# Substitutions in a nanobody designed against a fig retrotransposon gag domain-containing protein

The target is a retrotransposon gag domain-containing protein from Ficus carica.

Target sequence: MDEDRDAAMAFFELRPLLFDGTQRTISLAGWLFDMETIFRICHIEAHLQVLLASRCLAGDAKLWWIAQGDQAIHGGSWADFRARIIARYGPPPDEGANAPYRDPNIYGDMHRR

Starting nanobody, numbered sequentially along the chain: EVQLVESGGGLVRAGGSLRLSCAASLRSEELSRAIMGWFRQDPGKEREFVAAILWSYGKTSYPDSVKGRFTISKDNARNAVYLQMNNLKPEDTAVYYCAVKLFQTIDVPGYNYWGQGTQVTVSS

The two are predicted to dock like this:
């Protein structure tokens, strides 16, 4: 419990950008990269990941997430959340679901290559 | 514009050590919400994550390939990070890049700013 509280404090003190579904402030790919980067460096345990990320949803994306139902909101894994939000806001299915989304432990700024 | 300047690369025999430095042109206030890290790249390959430190809390992260051999640390007074590389192996040969992730800026996927790179060569 103390470890979970400390991790959540570190997460929120970074003040990650909110994802509102419009992608004007941050793209879905950028937001997922930020969430997963923070999970890794702050050692966020699996059971907290969806909860903390959902607190960084706003506008249309927050309403969309609330509509997913109690099992998804309270019992879902990060993999389930990630798949759902990519399906809703990501590129069309014929472009490959994970093509623009990168593992922060492997990728840096691909623009420089 | 943020500038990152790496130093400390060079040629070393397998089993040896090197210490890389990266100085950032960021103020301490900007670093309070920053992750600084090191990546490396062989020619023709993708960059590989090596180490990162969360500035304000000092939390660190490493891949298994370097865990126990490499240590990232920071210097609050100089706004710099260091990578201590021990027990170096030929497969550690690469250009090493310093990078910073700032969460308060409008974003592209990835780390926001990168250094020029410093060559590390480990001879067998």
């Amino acid at each position: 419990m103390d470890e979970d509280r400390d991790a959540a404090m570190a997460f929120f003190e970074l003040r990650p950008l909110l994802f509102d579904g419009t992608q004007r402030t941050i793209s879905l790919a950028g937001w997922l990269f930020d969430m997963e980067t923070i999970f890794r460096i702050c050692h966020i345990e699996a059971h907290l990941q969806v909860l903390l990320a959902s607190r960084c949803l706003a506008g249309d994306a927050k309403l969309w997430w609330i509509a997913q139902g109690d099992q998804a909101i309270h019992g879902g894994s990060w993999a389930d959340f990630r798949a759902r939000i990519i399906a809703r806001y990501g590129p069309p299915p014929d472009e490959g679901a994970n093509a623009p989304y990168r593992d922060p432990n492997i990728y840096g700024d691909m623009h420089r290559r | 514009e943020v500038q990152l300047v790496e130093s400390g690369g060079g040629l070393v025999r397998a089993g040896g050590s090197l210490r890389l430095s990266c100085a950032a042109s960021l103020r301490s206030e900007e670093l309070s919400r920053a992750i600084m890290g090191w990546f490396r790249q062989d020619p023709g390959k993708e960059r590989e994550f090596v180490a990162a430190i969360l500035w304000s809390y000092g939390k660190t992260s490493y891949p298994d390939s370097v865990k126990g051999r490499f240590t990232i640390s920071k210097d609050n007074a100089r706004n710099a990070v260091y990578l201590q590389m021990n027990n170096l192996k030929p497969e550690d040969t690469a250009v090493y890049y310093c990078a910073v992730k700032l969460f308060q800026t409008i974003d592209v996927p990835g780390y926001n700013y990168w250094g020029q790179g410093t060559q590390v060569t480990v001879s067998s």

All structures and binding effects described here were computed, and none was measured.

## Step 1: proline in place of Ile35, serine in place of Lys101

In the starting binder, Ile35 of CDR1 rested against target Ile41, and Lys101 of CDR3 formed a salt bridge with target Asp34. Replacing both was predicted to destabilize the complex severely, and the parent was kept. No reliable binding arrangement emerged. Proline may have distorted the backbone, and serine cannot supply a positive charge, but the two effects could not be separated.

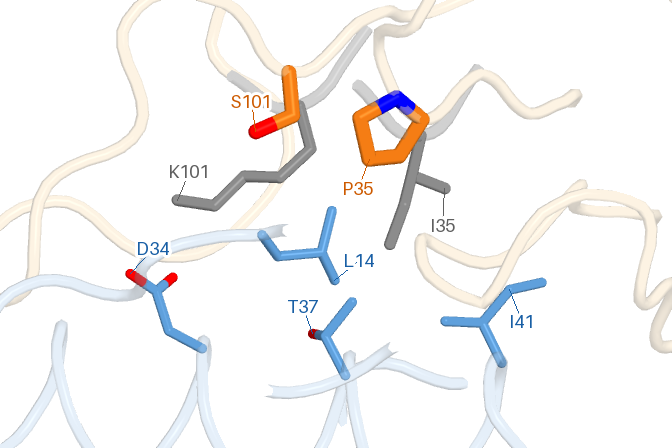
Pro35 and Ser101 superimposed on the parent's pose near target Leu14, Asp34, Thr37 and Ile41, with old side chains gray, new ones orange and target residues blue. Here and below, any dashes link polar atoms that lie close in one sampled model; only those that persist from model to model count as bonds in the text.

## Step 2: asparagine in place of Val108

Val108, in the binder's CDR3, had no persistent contact with the target. Asparagine there was predicted to be neutral and was not retained. It too found no lasting partner, which probably explains the tolerance. Elsewhere, binder Arg47 no longer lay near the like-charged target Arg112, without evident benefit.

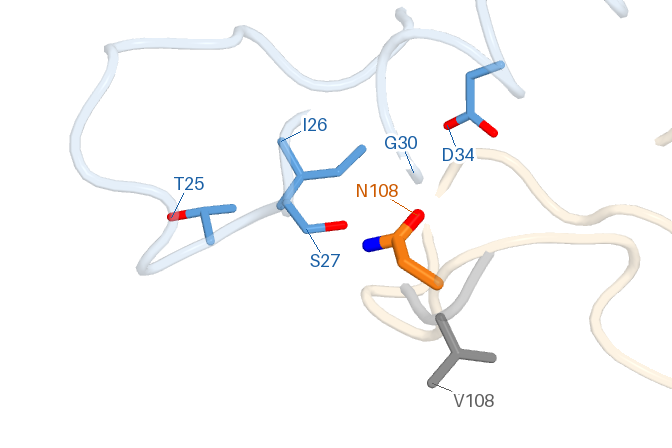
Asparagine in place of Val108, with target Thr25, Ile26, Ser27, Gly30 and Asp34.

## Step 3: valine in place of Tyr57 and of Gly110

The binder's Tyr57, in CDR2, lay against target Ala10 and Glu13, while Gly110 in CDR3 only grazed target Phe33 and Gly108. The modelled interaction got weaker with the two valines, so the parent stood. The variant could not be placed with confidence. Shorter reach at position 57 or crowding at position 110 could have been responsible.

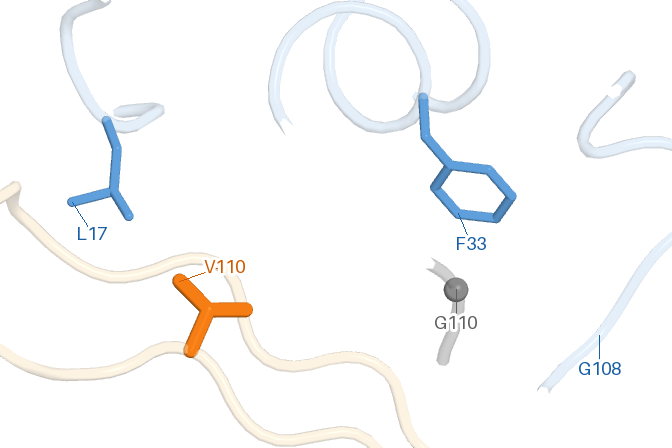
Valine in place of Gly110, overlaid on the parent's pose, with target Leu17, Phe33 and Gly108.

## Step 4: arginine in place of Tyr57

This substitution changed only binder Tyr57, the neighbour of target Ala10 and Glu13. It was expected to enhance affinity, and the variant became the parent. In a shifted pose, Arg57 kept the contact with Ala10 and formed a salt bridge with Glu13. The likely advantage was a side chain that combines an aliphatic stem for packing with a charged tip to complement the glutamate.

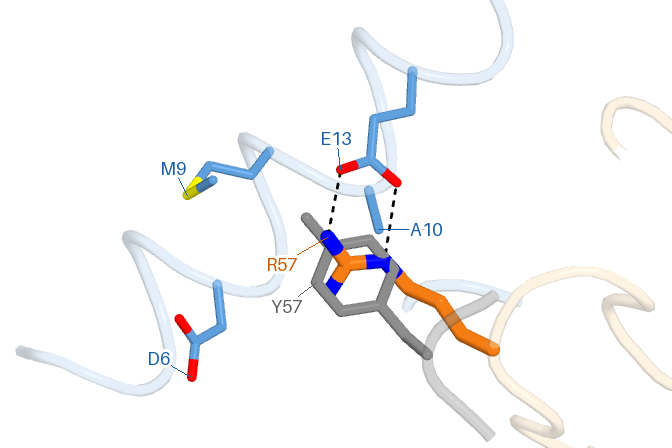
Arginine in place of Tyr57, with target Asp6, Met9, Ala10 and Glu13.

## Step 5: tryptophan in place of Phe103

Phe103 of the binder's CDR3 was nestled against target Leu14, Asp34 and Ile38. The predicted effect of tryptophan was negative, and phenylalanine stayed. Trp103 kept those partners and also reached target Pro16, while binder Arg33 gained a hydrogen bond to the backbone of target Leu14. These contacts did not explain the loss, although the altered pose suggested that the larger ring fitted less comfortably.

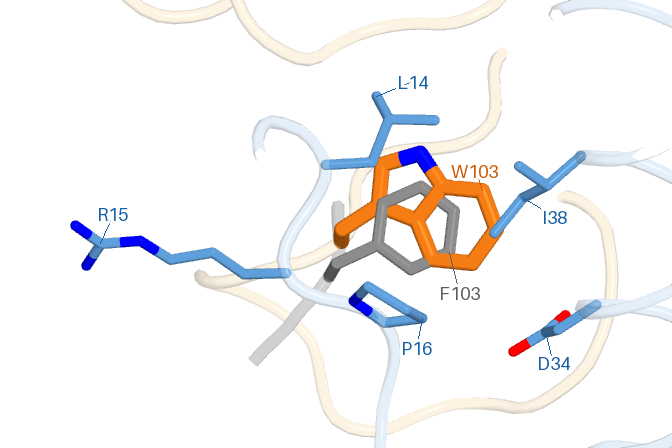
Tryptophan in place of Phe103, with target Leu14, Arg15, Pro16, Asp34 and Ile38.

## Step 6: tryptophan in place of Ser61, glutamate in place of Gly110

The binder's Ser61, in CDR2, touched target Ile41, and Gly110 brushed target Phe33. Together the substitutions were predicted to be strongly deleterious and were discarded. No dependable model of the complex was obtained. Each put a much larger residue close to the target, so either might have caused crowding.

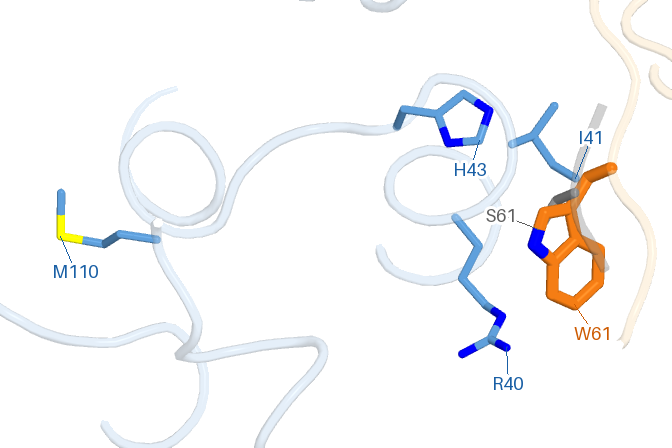
Tryptophan in place of Ser61, with target Arg40, Ile41, His43 and Met110.

## Step 7: proline in place of Ser61

Besides touching target Ile41, binder Ser61 adjoined Thr60, whose backbone was hydrogen-bonded to target His43. Proline was expected to reduce affinity greatly, leaving the parent unchanged. The binder moved, Pro61 met His43 instead of Ile41, and the Thr60 hydrogen bond disappeared. Proline restricts backbone geometry and lacks an amide hydrogen, so it probably disturbed the shape this segment needed.

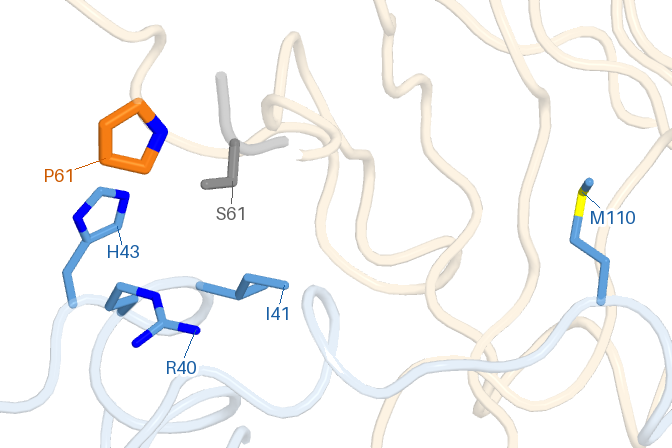
Proline in place of Ser61, with target Arg40, Ile41, His43 and Met110.

## Step 8: glutamine in place of Arg57

Binder Arg57 leaned on target Ala10 and paired with target Glu13. With glutamine the modelled interaction got weaker, and arginine was kept. In an adjusted pose, Gln57 still touched Ala10 and made a hydrogen bond to Glu13. Since both partners were preserved, the missing positive charge was the most plausible cause.

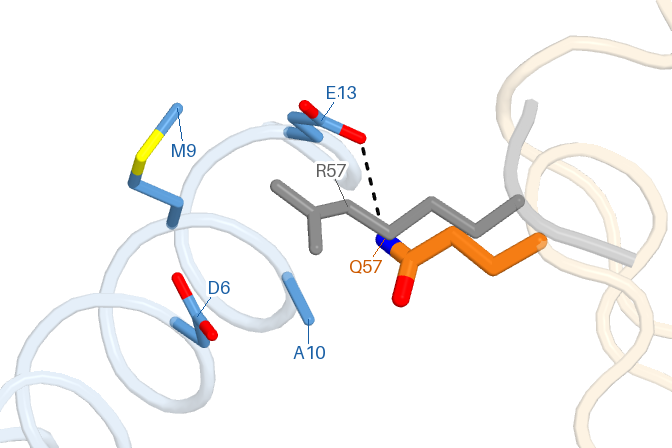
Glutamine in place of Arg57, with target Asp6, Met9, Ala10 and Glu13.

## Step 9: histidine in place of Tyr111

Tyr111, in the binder's CDR3, packed against target Phe33. Histidine was predicted to destabilize the complex severely and was not adopted. The position of the binder became uncertain, so no new contacts could be assigned. The smaller, more polar imidazole was probably a poor partner for the hydrophobic ring of Phe33.

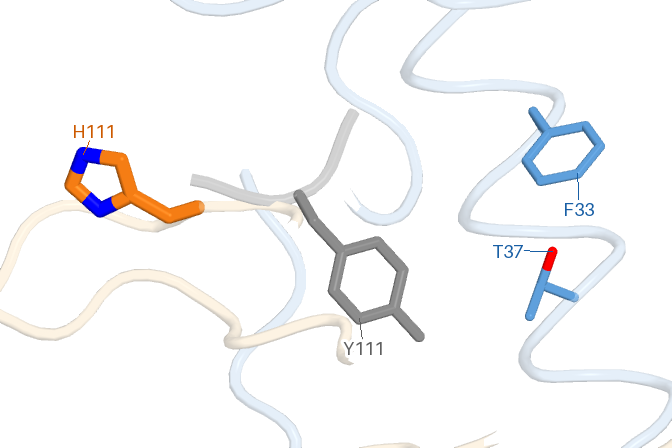
Histidine in place of Tyr111, with target Phe33 and Thr37.

## Step 10: phenylalanine in place of Leu54, glutamate in place of Tyr111

The binder's Leu54, in CDR2, contacted target Leu14, and Tyr111 contacted target Phe33. The predicted effect of the pair was strongly negative, so neither was carried forward.

In the rearranged complex, Phe54 spread across target Ala10, Glu13, Leu14, Ile41 and Cys42, and binder Ser56 gained a hydrogen bond to Glu13. Glu111, however, had no stable contact. Given the histidine result, losing Tyr111 was the likelier cause, though Phe54 was not tested alone.

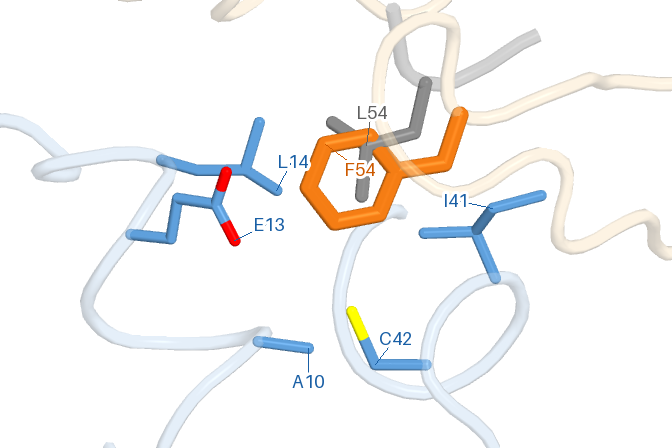
Phenylalanine in place of Leu54, with target Ala10, Glu13, Leu14, Ile41 and Cys42.

## Step 11: tyrosine in place of Leu54

Here binder Leu54, which touched target Leu14, was replaced on its own. Tyrosine was predicted to stabilize the complex, and this design, still carrying Arg57, became the parent. As the pose shifted, Tyr54 packed against target Ala10, Leu14, Ile41 and Cys42 and made a hydrogen bond to the Ala10 backbone. Its ring apparently covered a largely nonpolar patch between two helical segments, with the hydroxyl available as a polar anchor.

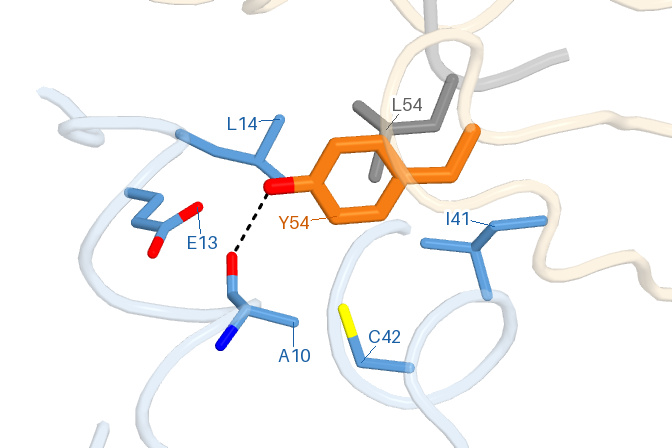
Tyrosine in place of Leu54, with target Ala10, Glu13, Leu14, Ile41 and Cys42.

## Step 12: serine in place of Asp107, asparagine in place of Val108

In the parent's CDR3, Asp107 shared a main-chain hydrogen bond with target Thr25, while Val108 had no regular partner. The pair was predicted to be beneficial, and both substitutions passed into the new parent.

Neither new residue held a lasting contact, but the binder settled differently. Its Arg33 gained hydrogen bonds to the backbone of target Leu14 and Arg15, its Lys59 reached target Ala10, and its Gln104 let go of Arg15. The benefit was therefore probably indirect. The earlier neutral prediction for Asn108 pointed toward Ser107, but that comparison involved a different parent and serine was never tried alone.

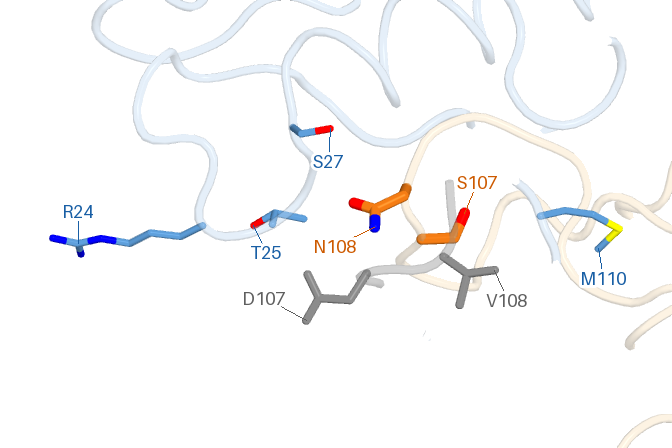
Serine in place of Asp107 and asparagine in place of Val108, with target Arg24, Thr25, Ser27 and Met110.

## Step 13: proline in place of Tyr54

Binder Tyr54 covered target Ala10, Leu14, Ile41 and Cys42 and bonded to the Ala10 backbone. Proline was expected to reduce affinity sharply, and tyrosine remained. Pro54 touched only Ile41. The pose changed, bringing binder Phe49 and Ala52 onto Ile41, while binder Lys59 lost target Ala10 and Cys42. Proline presumably left much of the patch uncovered and may also have bent CDR2.

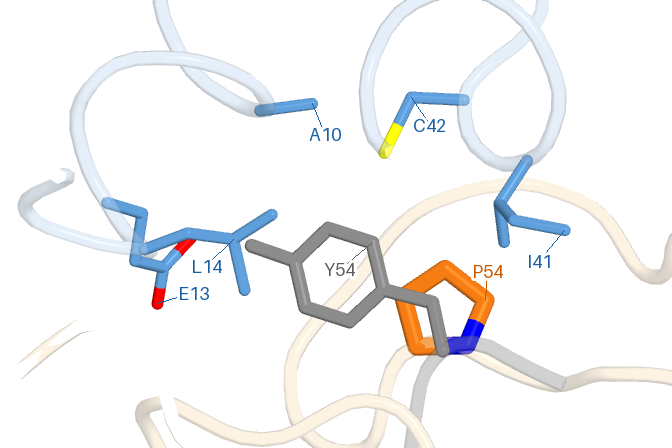
Proline in place of Tyr54, with target Ala10, Glu13, Leu14, Ile41 and Cys42.

## Step 14: tryptophan in place of Tyr54, glutamine in place of Ser61

In this parent, binder Ser61 lay against target Arg40 and Ile41, and Tyr54 also reached Ile41 from its patch around target Leu14. The modelled interaction got much weaker with the two substitutions, and both were dropped.

The binder shifted, and neither new residue touched Ile41. Trp54 contacted target Ala10, Glu13, Leu14 and Cys42 without the backbone hydrogen bond, while Gln61 kept only Arg40. Extra bulk at either position may have displaced CDR2.

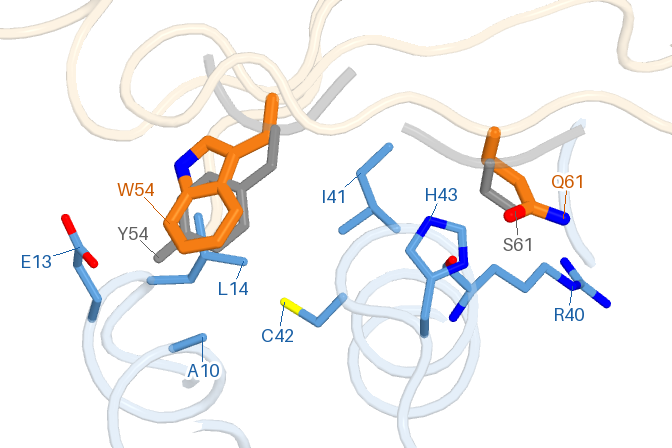
Tryptophan in place of Tyr54 and glutamine in place of Ser61, with target Ala10, Glu13, Leu14, Arg40, Ile41, Cys42 and His43.

## Step 15: leucine in place of Tyr54

This step restored the binder's original residue where tyrosine had spanned target Ala10, Leu14, Ile41 and Cys42. The reversion was predicted to be deleterious and was not kept. In a changed pose, Leu54 reached only Leu14, and the hydrogen bond to Ala10 was gone. This supported the inference that tyrosine's broader coverage and hydrogen bonding mattered in the newer parent too.

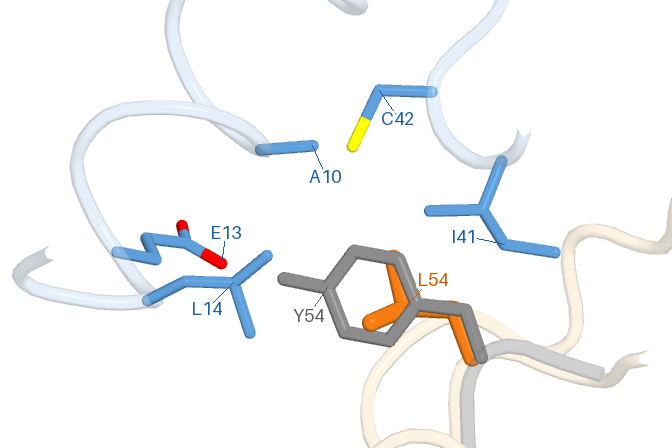
Leucine in place of Tyr54, with target Ala10, Glu13, Leu14, Ile41 and Cys42.

## Step 16: tyrosine in place of Arg57

Binder Arg57, with its contact to target Ala10 and salt bridge to target Glu13, was likewise returned to the starting residue. The predicted effect was negative, so arginine stayed. Tyr57 packed against both partners without appreciably changing the pose. As with glutamine, touching Glu13 seemed to be worth less than complementing its charge.

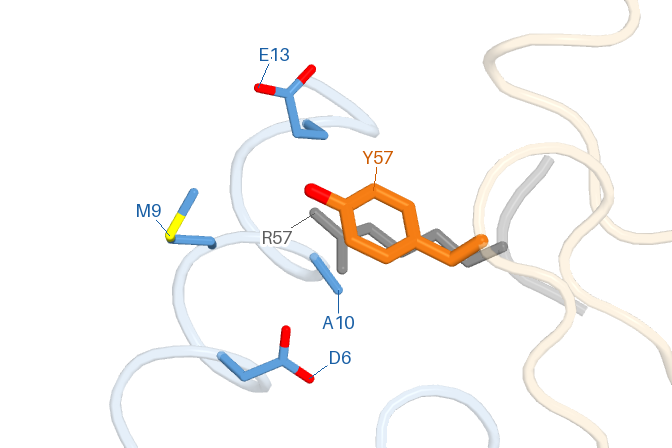
Tyrosine in place of Arg57, with target Asp6, Met9, Ala10 and Glu13.

## Step 17: isoleucine in place of Thr60

Thr60, in the binder's CDR2, used its backbone to form a hydrogen bond with target His43. Isoleucine was expected to leave affinity essentially unchanged, and the parent was retained. Ile60 made the same bond, probably because a main-chain interaction can survive the exchange of one beta-branched side chain for another.

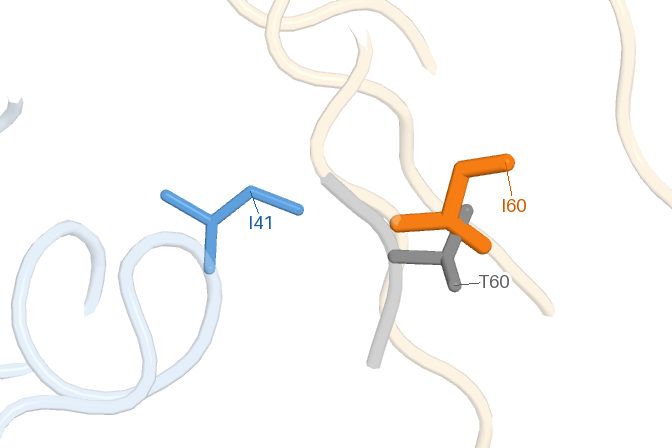
Isoleucine in place of Thr60, with target Ile41.

## Step 18: leucine in place of Ile35, asparagine in place of Pro109

Binder Ile35 touched target Ile41, and Pro109 in CDR3 sat against target Ala29, Gly30 and Phe33. The combination was predicted to be neutral and was not taken forward.

Leu35 kept Ile41 and added target Leu14, whereas Asn109 had no enduring contact. A gain may have offset a loss, or both may have mattered little. Binder Gln104 also replaced Arg33 as the hydrogen-bond partner of the target backbone at Arg15.

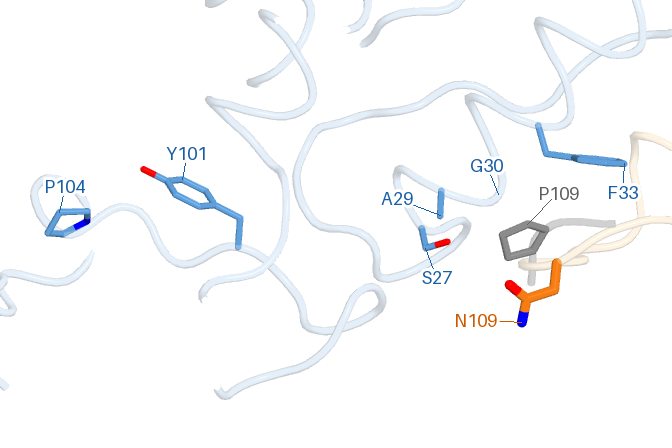
Asparagine in place of Pro109, with target Ser27, Ala29, Gly30, Phe33, Tyr101 and Pro104.

## Step 19: threonine in place of Ile53, asparagine in place of Ser61

In the binder's CDR2, Ile53 made only glancing contact with target Ile41, while Ser61 met target Arg40 and Ile41. The modelled interaction stayed about as strong, and the parent was kept.

Both new residues preserved those contacts, suggesting that position 61 could accept a modestly larger polar side chain. Binder Gln104 again took over from Arg33 at target Arg15, so that exchange alone appeared to cost little.

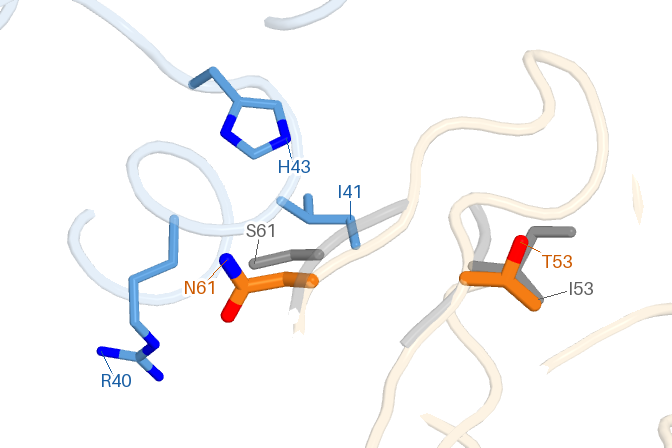
Asparagine in place of Ser61 and threonine in place of Ile53, with target Arg40, Ile41 and His43.

## The resulting design and what the target favors

The best design was the one from step 12, which differed from the start by Tyr54, Arg57, Ser107 and Asn108. It was predicted to bind far more strongly than the starting nanobody, with a confidently modelled interface.

Final sequence: EVQLVESGGGLVRAGGSLRLSCAASLRSEELSRAIMGWFRQDPGKEREFVAAIYWSRGKTSYPDSVKGRFTISKDNARNAVYLQMNNLKPEDTAVYYCAVKLFQTISNPGYNYWGQGTQVTVSS

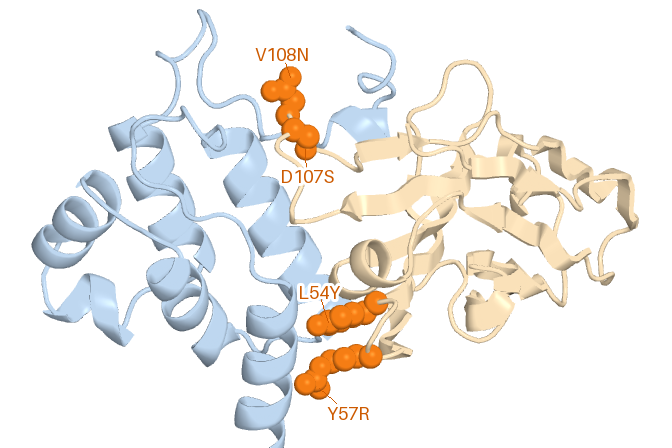
The whole final complex, with the target pale blue, the binder pale orange and the side chains that differ from the start shown as orange spheres.

In CDR2, the predictions favored tyrosine at binder position 54, covering target Ala10, Leu14, Ile41 and Cys42 and bonding to the Ala10 backbone. At position 57 they favored positively charged arginine opposite target Glu13. The backbone bond from position 60 to target His43 persisted with threonine or isoleucine, and compact polar residues suited position 61 beside target Arg40 and Ile41.

In CDR3, the predictions favored keeping Phe103 against target Leu14, Asp34 and Ile38, and Tyr111 against target Phe33. Ser107 and Asn108 were favored as a pair, apparently indirectly. The salt bridge from binder Lys101 to target Asp34, and an aliphatic residue at binder position 35 against target Ile41, also seemed worth preserving, though neither was tested separately.

The predictions disfavored proline at binder positions 54 and 61, leucine at 54, uncharged residues at 57, tryptophan at 103 and smaller polar residues at 111. Tryptophan at 54, larger side chains at 61 and replacements for Gly110 were also suspect, but only on the evidence of paired substitutions.